Designing a minibinder for the flagellar protein FlbT

The target is the flagellar protein FlbT from an unclassified Geobacter.

Target sequence: MSLKLHLKPYEKIILGGAVIKCGGTPVNFIVENNSVAILRQKDIMTEAGATTPARRIYFILQLMYIDNDARSPKYLEAFAELEQEMAAAAPSSRRYFVEIRDCIASGRLYKALKTAQELIGYEGQLVAQADKGLTTPASHQPAFGAPLASAVSP

Starting binder sequence: DLVEKAFGSEENRERYVRLMRRVQAELATPKGRYELAQRLGSKRFVKEIYKAKGLTEEEMEALKRAAKAE

This is the structural model for those sequences.
Amino acid sequence: MSLKLHLKPYEKIILGGAVIKCGGTPVNFIVENNSVAILRQKDIMTEAGATTPARRIYFILQLMYIDNDARSPKYLEAFAELEQEMAAAAPSSRRYFVEIRDCIASGRLYKALKTAQELIGYEGQLVAQADKGLTTPASHQPAFGAPLASAVSP
Amino acid sequence: DLVEKAFGSEENRERYVRLMRRVQAELATPKGRYELAQRLGSKRFVKEIYKAKGLTEEEMEALKRAAKAE
């Protein structure tokens, strides 16, 4: 698979084992093989961005991808702990984890990352609904006085 | 609705909120963020990801020294 890349001035990417920074002029180029890890600066997540279970999953998968190591016990253990907790708390998320595990087992780590991006989007929907229940006007102190069964929107 | 389909019960929703809070608590301080990155990171993580996000050479050297201090 060939991939066409356009870089804006001073934009950074990770390409294989290198961090590349575009100079002052935009550039287009083609990566002709699919054996290298490619992450644009906007798709890179640091630990500071891993603020939710789904984002932490993405962060771990990103490390597998950049290290090209889908079999690392360290990464797999960290992934499995979050997977078990998230799937238990939100069973509807299991379909994402089924696909992610299939991707890990087959070495398709870039697709695993894309699936984790979808999971992050889905988690955003879950969090928005949970916040509505916690911030309902039915309680003057939404986090304090709201009944646990009440899921009222602000 | 989505909440009932997603969690299946109020107990599960509360479990999810607790998981969210625990994940966020690990990142509450600069030290906690650094320790998470070091626990999960690799040489490529420290080098590639931080450099791509704009860490200076001085900042990267400080991180490398902290990682070796164990």
């Amino acid at each position: 698979m060939s991939l066409k890349l356009h870089l804006k001035p001073y934009e950074k990417i990770i390409l294989g084992g290198a961090v590349i920074k575009c100079g002052g002029t935009p550039v287009n180029f083609i990566v002709e093989n699919n054996s290298v890890a490619i992450l644009r600066q906007k798709d890179i997540m640091t630990e500071a961005g891993a603020t939710t279970p789904a984002r932490r999953i993405y962060f771990i998968l990103q490390l597998m991808y950049i290290d090209n190591d889908a079999r690392s016990p360290k990464y797999l253990e960290a992934f499995a702990e979050l997977e078990q907790e998230m799937a238990a708390a939100a069973p509807s998320s299991r379909r994402y984890f089924v696909e992610i595990r299939d991707c890990i087992a087959s070495g398709r780590l870039y697709k695993a990352l894309k699936t984790a991006q979808e999971l992050i989007g889905y988690e955003g929907q879950l969090v928005a609904q949970a916040d509505k229940g916690l911030t309902t006007p039915a309680s003057h102190q939404p986090a304090f006085g709201a009944p646990l069964a009440s899921a009222v929107s602000p | 609705d989505l909440v009932e389909k997603a969690f299946g019960s109020e107990e599960n929703r509360e479990r999810y909120v607790r998981l969210m809070r625990r994940v966020q608590a690990e990142l509450a301080t600069p030290k906690g963020r650094y320790e998470l990155a070091q626990r999960l990171g690799s040489k490529r993580f420290v080098k590639e990801i931080y450099k791509a996000k704009g860490l200076t050479e001085e900042e990267m050297e400080a991180l490398k020294r902290a990682a070796k201090a164990e």

All structures and binding effects described here are predicted by computation, and none is measured in a laboratory.

Q: The starting binder is the first reference, the design to beat. What happens when its helix 2 takes Glu14Ile and Glu26Leu?

A: The pair is predicted to be harmless, and the reference stays. Position 14 has no steady contact with the target either way. Glu26 forms a salt bridge with target Arg56, which the uncharged leucine only grazes. That bridge seems dispensable, although a new one between binder Arg13 and target Asp131 may compensate.

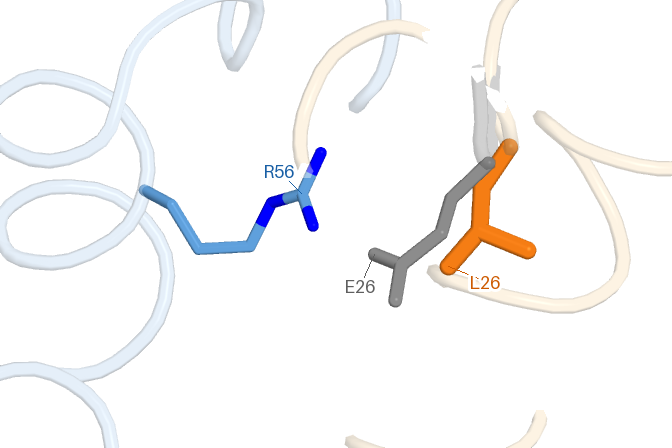
Glu26Leu is shown with the old side chain in gray, the new one in orange and target Arg56 in blue. Each close-up shows one of several predicted models, with close polar atoms joined by dashes; the text counts only contacts that most of the models share.

Q: How does the binder fare with Ala6Leu in helix 1 and Leu27Ala in helix 2?

A: This design ranks higher and becomes the reference. Leu6 keeps the backbone hydrogen bond to target Ser92, and its longer side chain reaches target Tyr122, Gln125, Leu126 and Gln129. Ala27 gives up most of the leucine's contact with target Ala50 and Thr51. The added nonpolar packing at position 6 is the likelier source of the gain, though the mutations arrive together.

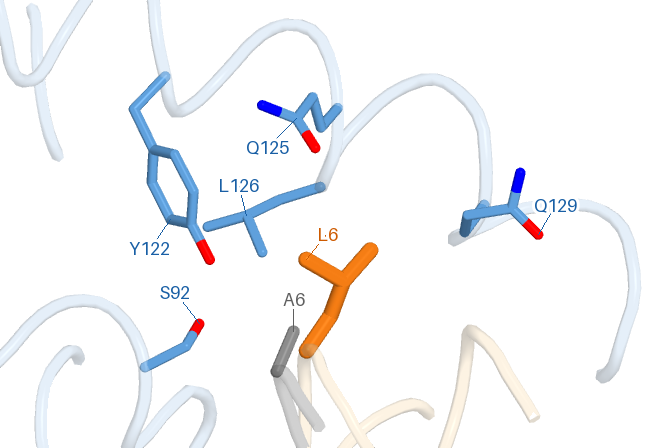
Ala6Leu is shown with target Ser92, Tyr122, Gln125, Leu126 and Gln129.

Q: What if Ala27Leu restores the leucine in helix 2, alongside Phe45Trp in helix 4?

A: Predicted affinity hardly moves, so neither is kept. Leu27 rests against target Glu47, Ala50 and Thr51. Trp45 covers target Ile66 and Asp67 as phenylalanine does, and adds a hydrogen bond to that aspartate. Meanwhile, binder Arg44 loses its salt bridge to the same residue, so the changes may offset one another.

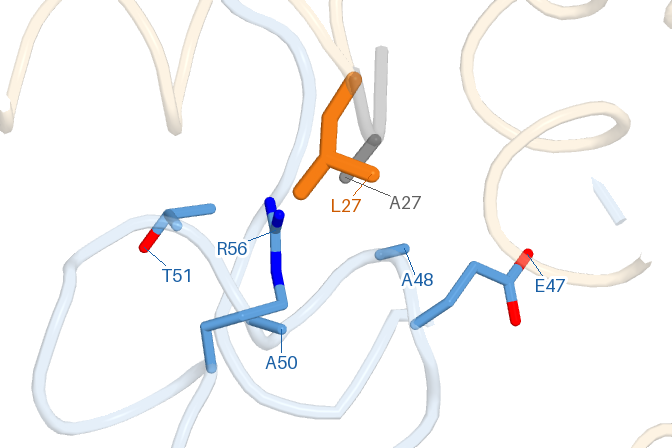
Ala27Leu appears beside target Glu47, Ala48, Ala50, Thr51 and Arg56.

Q: What comes of Glu48Leu in helix 4 with Leu55Ile in the loop after it?

A: The pair is expected to enhance affinity, and both mutations join the reference. Where Glu48 touches target Val19, Leu48 lies across target Ile14, Gly17, Ala18 and Val19. This nonpolar patch plausibly suits a hydrocarbon side chain better than a charged one. Position 55 goes from no steady contact to just brushing target Thr46, so it probably contributes less.

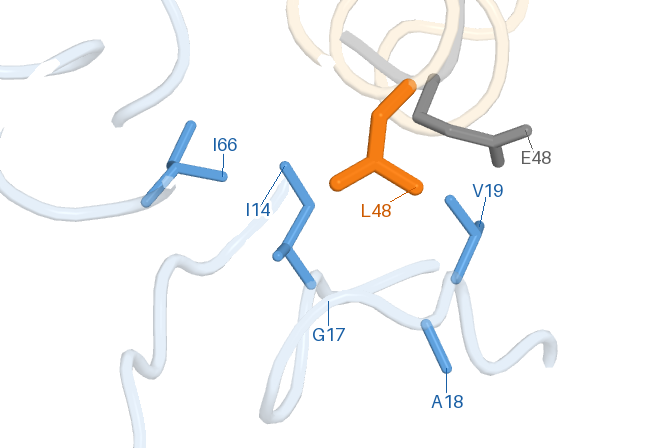
Glu48Leu is shown with target Ile14, Gly17, Ala18, Val19 and Ile66.

Q: What does Phe45Arg in helix 4 do on its own?

A: It is predicted to be tolerated, with no gain, and the reference stands. Arginine gives up the ring's packing against target Ile66 but stays against target Asp67 and forms a salt bridge with it. The exchange of a nonpolar contact for a charge pair appears roughly even.

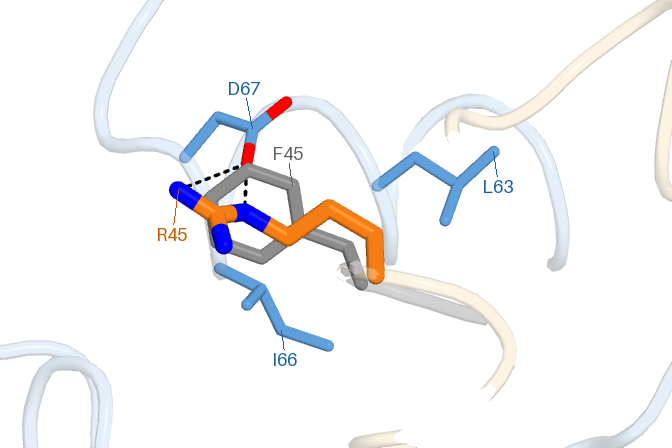
Phe45Arg appears with target Leu63, Ile66 and Asp67.

Q: How does Leu2Gln, near the start of helix 1, compare?

A: It ranks level with the reference and is set aside. Both side chains lie against target Gln129, which suggests that this contact does not need a hydrophobic residue.

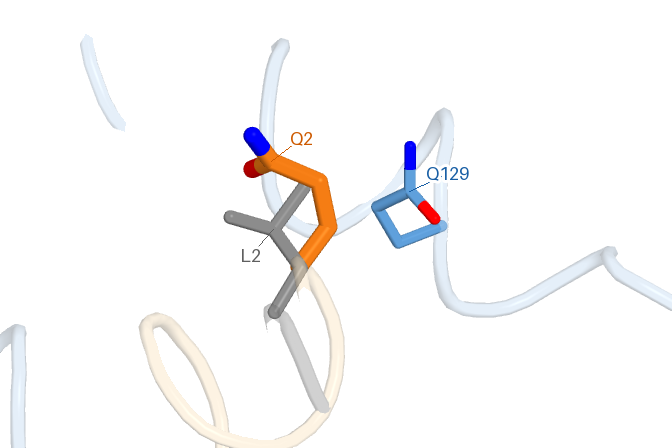
Leu2Gln is shown beside target Gln129.

Q: What is the effect of Arg21Ala and Ala27Glu, both in helix 2?

A: Affinity is expected to stay about the same, and neither is carried forward. Trimming Arg21 removes its contact with target Leu134. Glu27 packs against target Ala50 and Thr51, which alanine hardly reaches, and forms a salt bridge with target Arg56. However, binder Val23 loses its backbone hydrogen bond to that arginine, and gains and losses may balance.

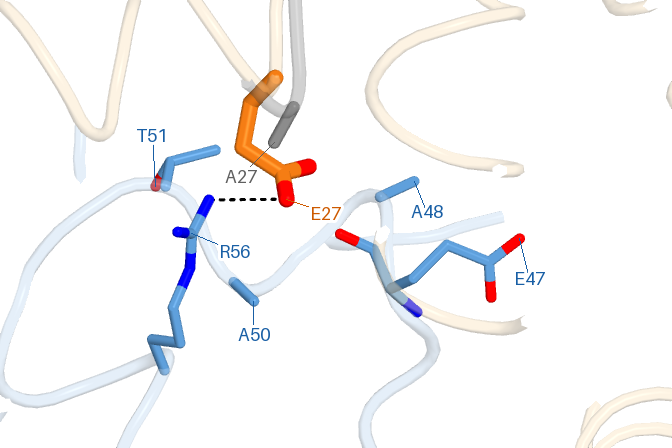
Ala27Glu is shown with target Glu47, Ala48, Ala50, Thr51 and Arg56.

Q: What happens when Leu2Glu puts a negative charge in helix 1?

A: The mutation is predicted to be harmless, leaving the reference as it is. Glutamate keeps the contact with target Gln129, and binder Arg44 pairs with target Asp67. With leucine, glutamine and glutamate ranking alike, position 2 looks permissive.

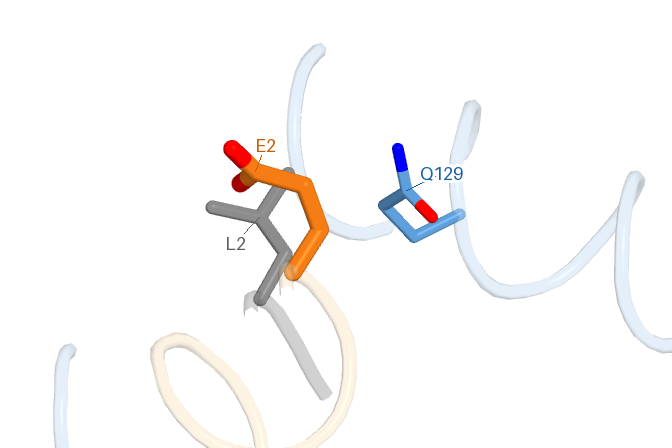
Leu2Glu appears next to target Gln129.

Q: How does the design respond to Leu19Lys in helix 2 and Leu40Arg in helix 3?

A: Predicted affinity falls sharply, and both are rejected. In the reference, Leu19 sits against target Pro53, Glu85 and Met86, and Leu40 against target Phe59 and Ile60. Neither replacement holds a steady contact, and binder Phe7, Tyr16 and Val17 also lose some packing. These largely nonpolar sites probably cannot repay the cost of taking a charged group out of water, though the damage cannot be assigned to either mutation alone.

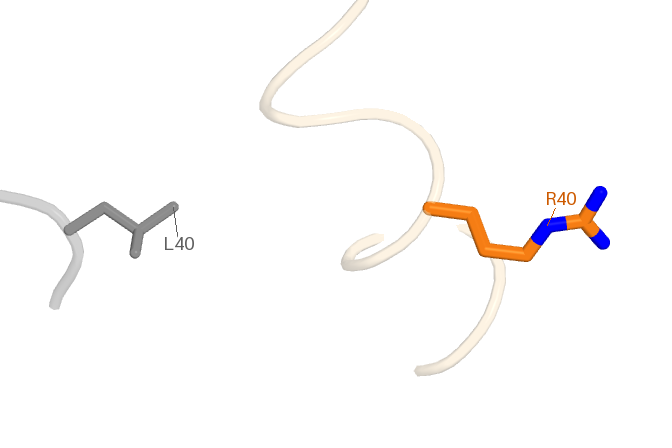
Leu40Arg is shown with the old binder superimposed on the new pose.

Q: What about Lys53Leu in helix 4?

A: The change is predicted to be tolerated but is not adopted. Lys53 hydrogen bonds to the backbone of target Gln41 and Ile44. Leucine loses those bonds but packs against both residues, so nonpolar contact may stand in for them.

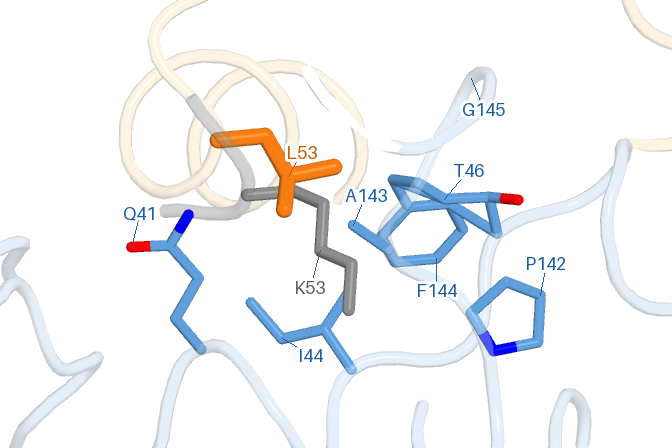
Lys53Leu is shown with target residues including Gln41, Ile44, Thr46 and Phe144.

Q: Where does a design with Arg15Asp and Val17Leu in helix 2 rank?

A: It ranks alongside the reference, which is retained. The short aspartate only skims target Ala89, against which Arg15 packs. Leu17 keeps valine's contact with target Ala130 but not with target Leu134. Neither lost contact seems essential, although small gains elsewhere could mask a cost.

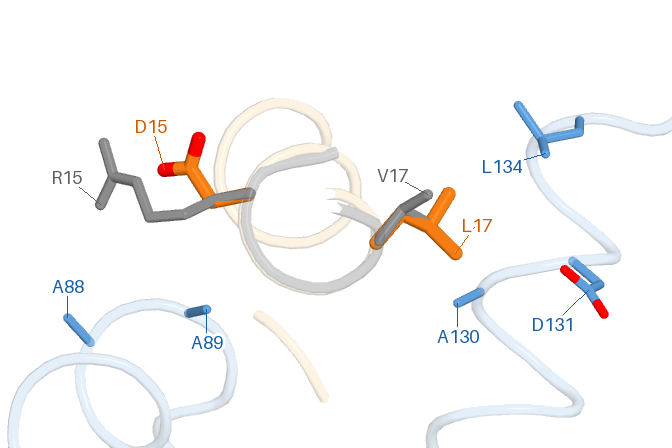
Val17Leu and Arg15Asp appear with target Ala88, Ala89, Ala130, Asp131 and Leu134.

Q: What follows from Tyr16Ile in helix 2 with Leu36Asp in helix 3?

A: This pair is predicted to be severely damaging and is dropped. Tyr16 spans target Met86, Ala89, Glu123, Leu126 and Ala130 and hydrogen bonds to the glutamate. Isoleucine, with neither ring nor hydroxyl, keeps only target Ala89. Asp36 trades leucine's packing against target Arg56 for a salt bridge, which does not rescue the design. Losing the tyrosine's broad contact is a likely cause, but the aspartate may share the blame.

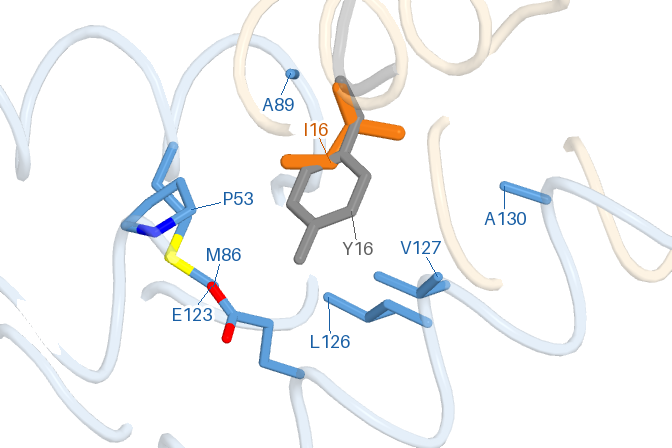
Tyr16Ile is shown with target residues including Met86, Ala89, Glu123, Leu126 and Ala130.

Q: What does the single mutation Ala37Leu in helix 3 do?

A: Predicted affinity rises, making this design the reference. Alanine scarcely reaches target Glu47, whereas leucine packs against both that residue and target Phe59. The neighboring binder Leu36 also comes into contact with the phenylalanine. The gain belongs to this mutation alone, probably because the larger side chain fills space beside the aromatic ring.

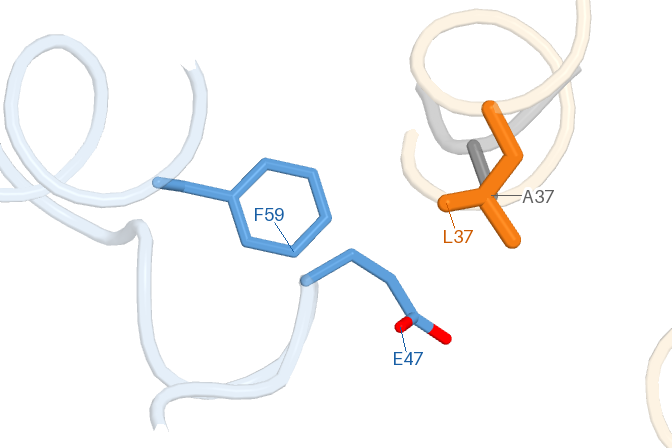
Ala37Leu appears with target Glu47 and Phe59.

Q: How do Phe45Ala and Leu48Ile fare together in helix 4?

A: They are predicted to be advantageous, and both enter the reference. Ala45 sits against target Leu63 and Ile66, where phenylalanine meets target Ile66 and Asp67. Leu48 packs only against target Gly17 in the outgoing reference, while Ile48 also reaches target Ile14 and Ile66. Binder Arg44 regains its salt bridge with target Asp67. Removing the ring may let the helix settle more snugly, but the two mutations' shares are unknown.

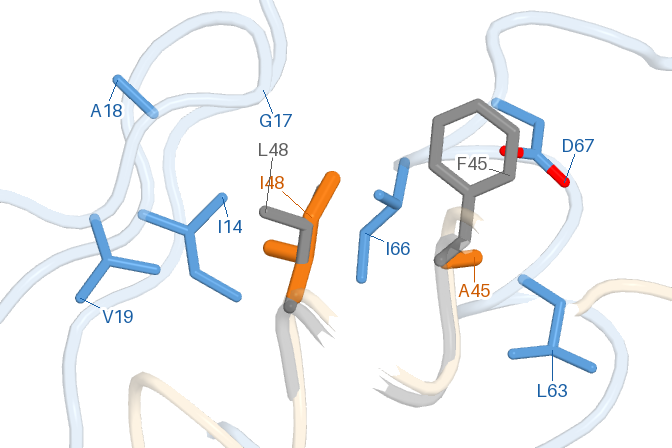
Leu48Ile and Phe45Ala are shown with target residues including Ile14, Gly17, Leu63, Ile66 and Asp67.

Q: What results from Arg33Trp in helix 3 and Tyr50Arg in helix 4?

A: The design ranks lower, so the reference holds. Trp33 touches target Glu47 and Ala48, just as arginine does. Tyr50 both packs against and hydrogen bonds to target Glu47, while Arg50 offers a salt bridge instead. Binder Leu36, Arg39 and Leu40 lose contact with target Phe59, Ala78 and Ile60, respectively. A loosened helix 3 may explain the drop, with either mutation possibly responsible.

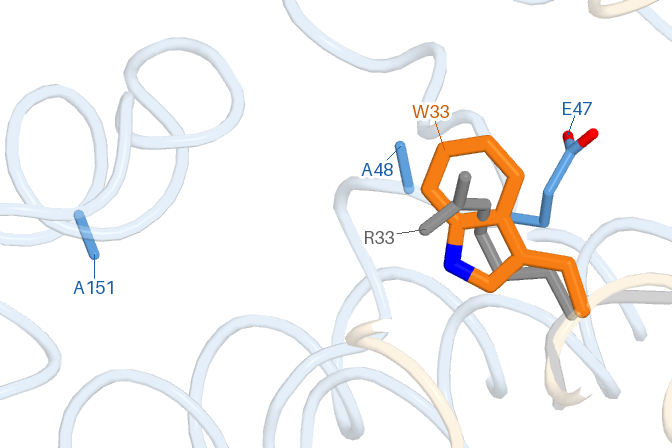
Arg33Trp appears with target Glu47, Ala48 and Ala151.

Q: What if helix 4 takes Ile48Tyr and Ala52Trp?

A: The pair is expected to reduce affinity and is not kept. Tyr48 loses target Ile14 but adds target Ala18 and Val19 and a hydrogen bond to the backbone of target Gly17. Ala52 rests on target Ile14 and Val19, whereas Trp52 spreads over target Lys12, Ile13, Ile14, Gln41 and Ile44. These local contacts do not explain the decline. The added bulk may shift the binder, since its Val17, Ala27 and Leu36 all lose packing.

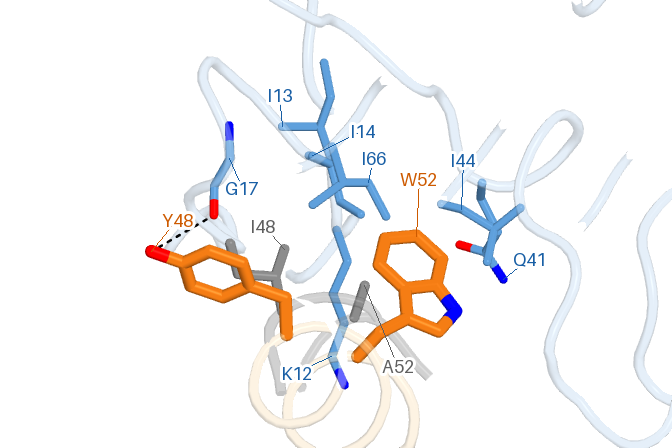
Ala52Trp and Ile48Tyr are shown with target residues including Lys12, Ile14, Gly17, Gln41 and Ile44.

Q: What is the effect of Ala45Pro in helix 4?

A: It is predicted to be harmless, and the reference keeps alanine. Proline retains the contacts with target Leu63 and Ile66 and adds target Asp67, while binder Arg44 loses a hydrogen bond to the target backbone. Proline often disrupts helices, but may be accommodated here because it sits near the start of one.

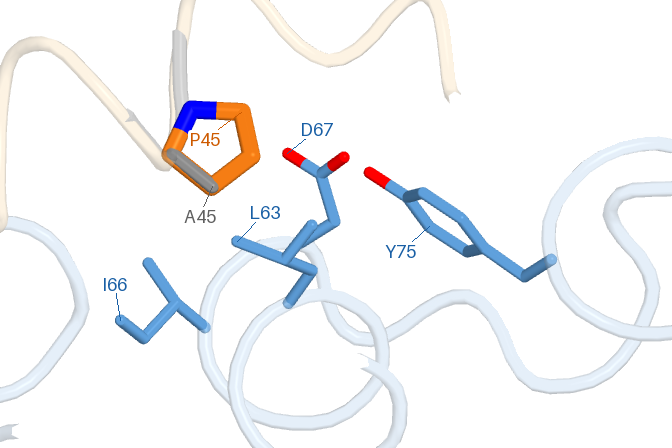
Ala45Pro appears with target Leu63, Ile66, Asp67 and Tyr75.

The best design overall is the standing reference, which ranks far higher than the starting binder. It differs from the start by Ala6Leu, Leu27Ala, Ala37Leu, Phe45Ala, Glu48Ile and Leu55Ile, and its interface is predicted with confidence.

Final binder sequence: DLVEKLFGSEENRERYVRLMRRVQAEAATPKGRYELLQRLGSKRAVKIIYKAKGITEEEMEALKRAAKAE

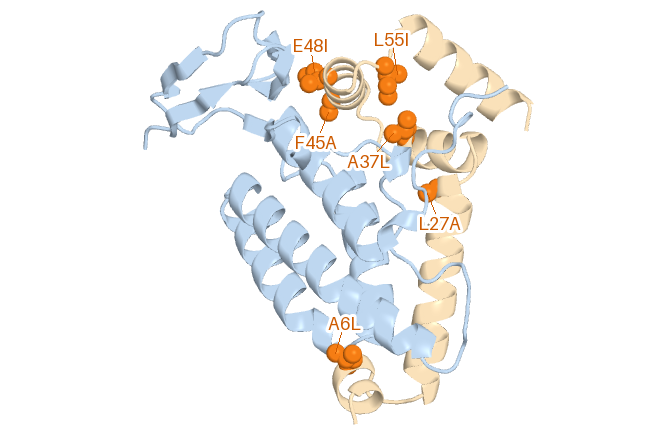
The final complex shows the target in pale blue and the binder in pale orange, with side chains that differ from the start as orange spheres.

Against FlbT, the predictions favor well-fitted nonpolar side chains along four binder helices. Leucine at position 37, beside target Phe59, has the most direct support. Paired mutations also point to leucine at position 6 against target Tyr122 and Leu126, and to isoleucine at position 48 against target Ile14 and Ile66, with alanine or proline at position 45. The interface appears to rest as well on binder Tyr16, with its broad packing and hydrogen bond to target Glu123, and on binder Leu19, Leu36 and Leu40. Binder Tyr50 and a small residue at position 52 seem worth keeping, while positions 2, 27, 45 and 53 accept varied chemistry.

The predictions disfavor positive charges at binder positions 19 and 40 together, and the loss of Tyr16 combined with an acid at position 36. Less severely, they disfavor Arg33Trp with Tyr50Arg, and large aromatics at both 48 and 52. Extra salt bridges bring no dependable predicted gain, so the favored approach is to fit the target's nonpolar patches first, without crowding them.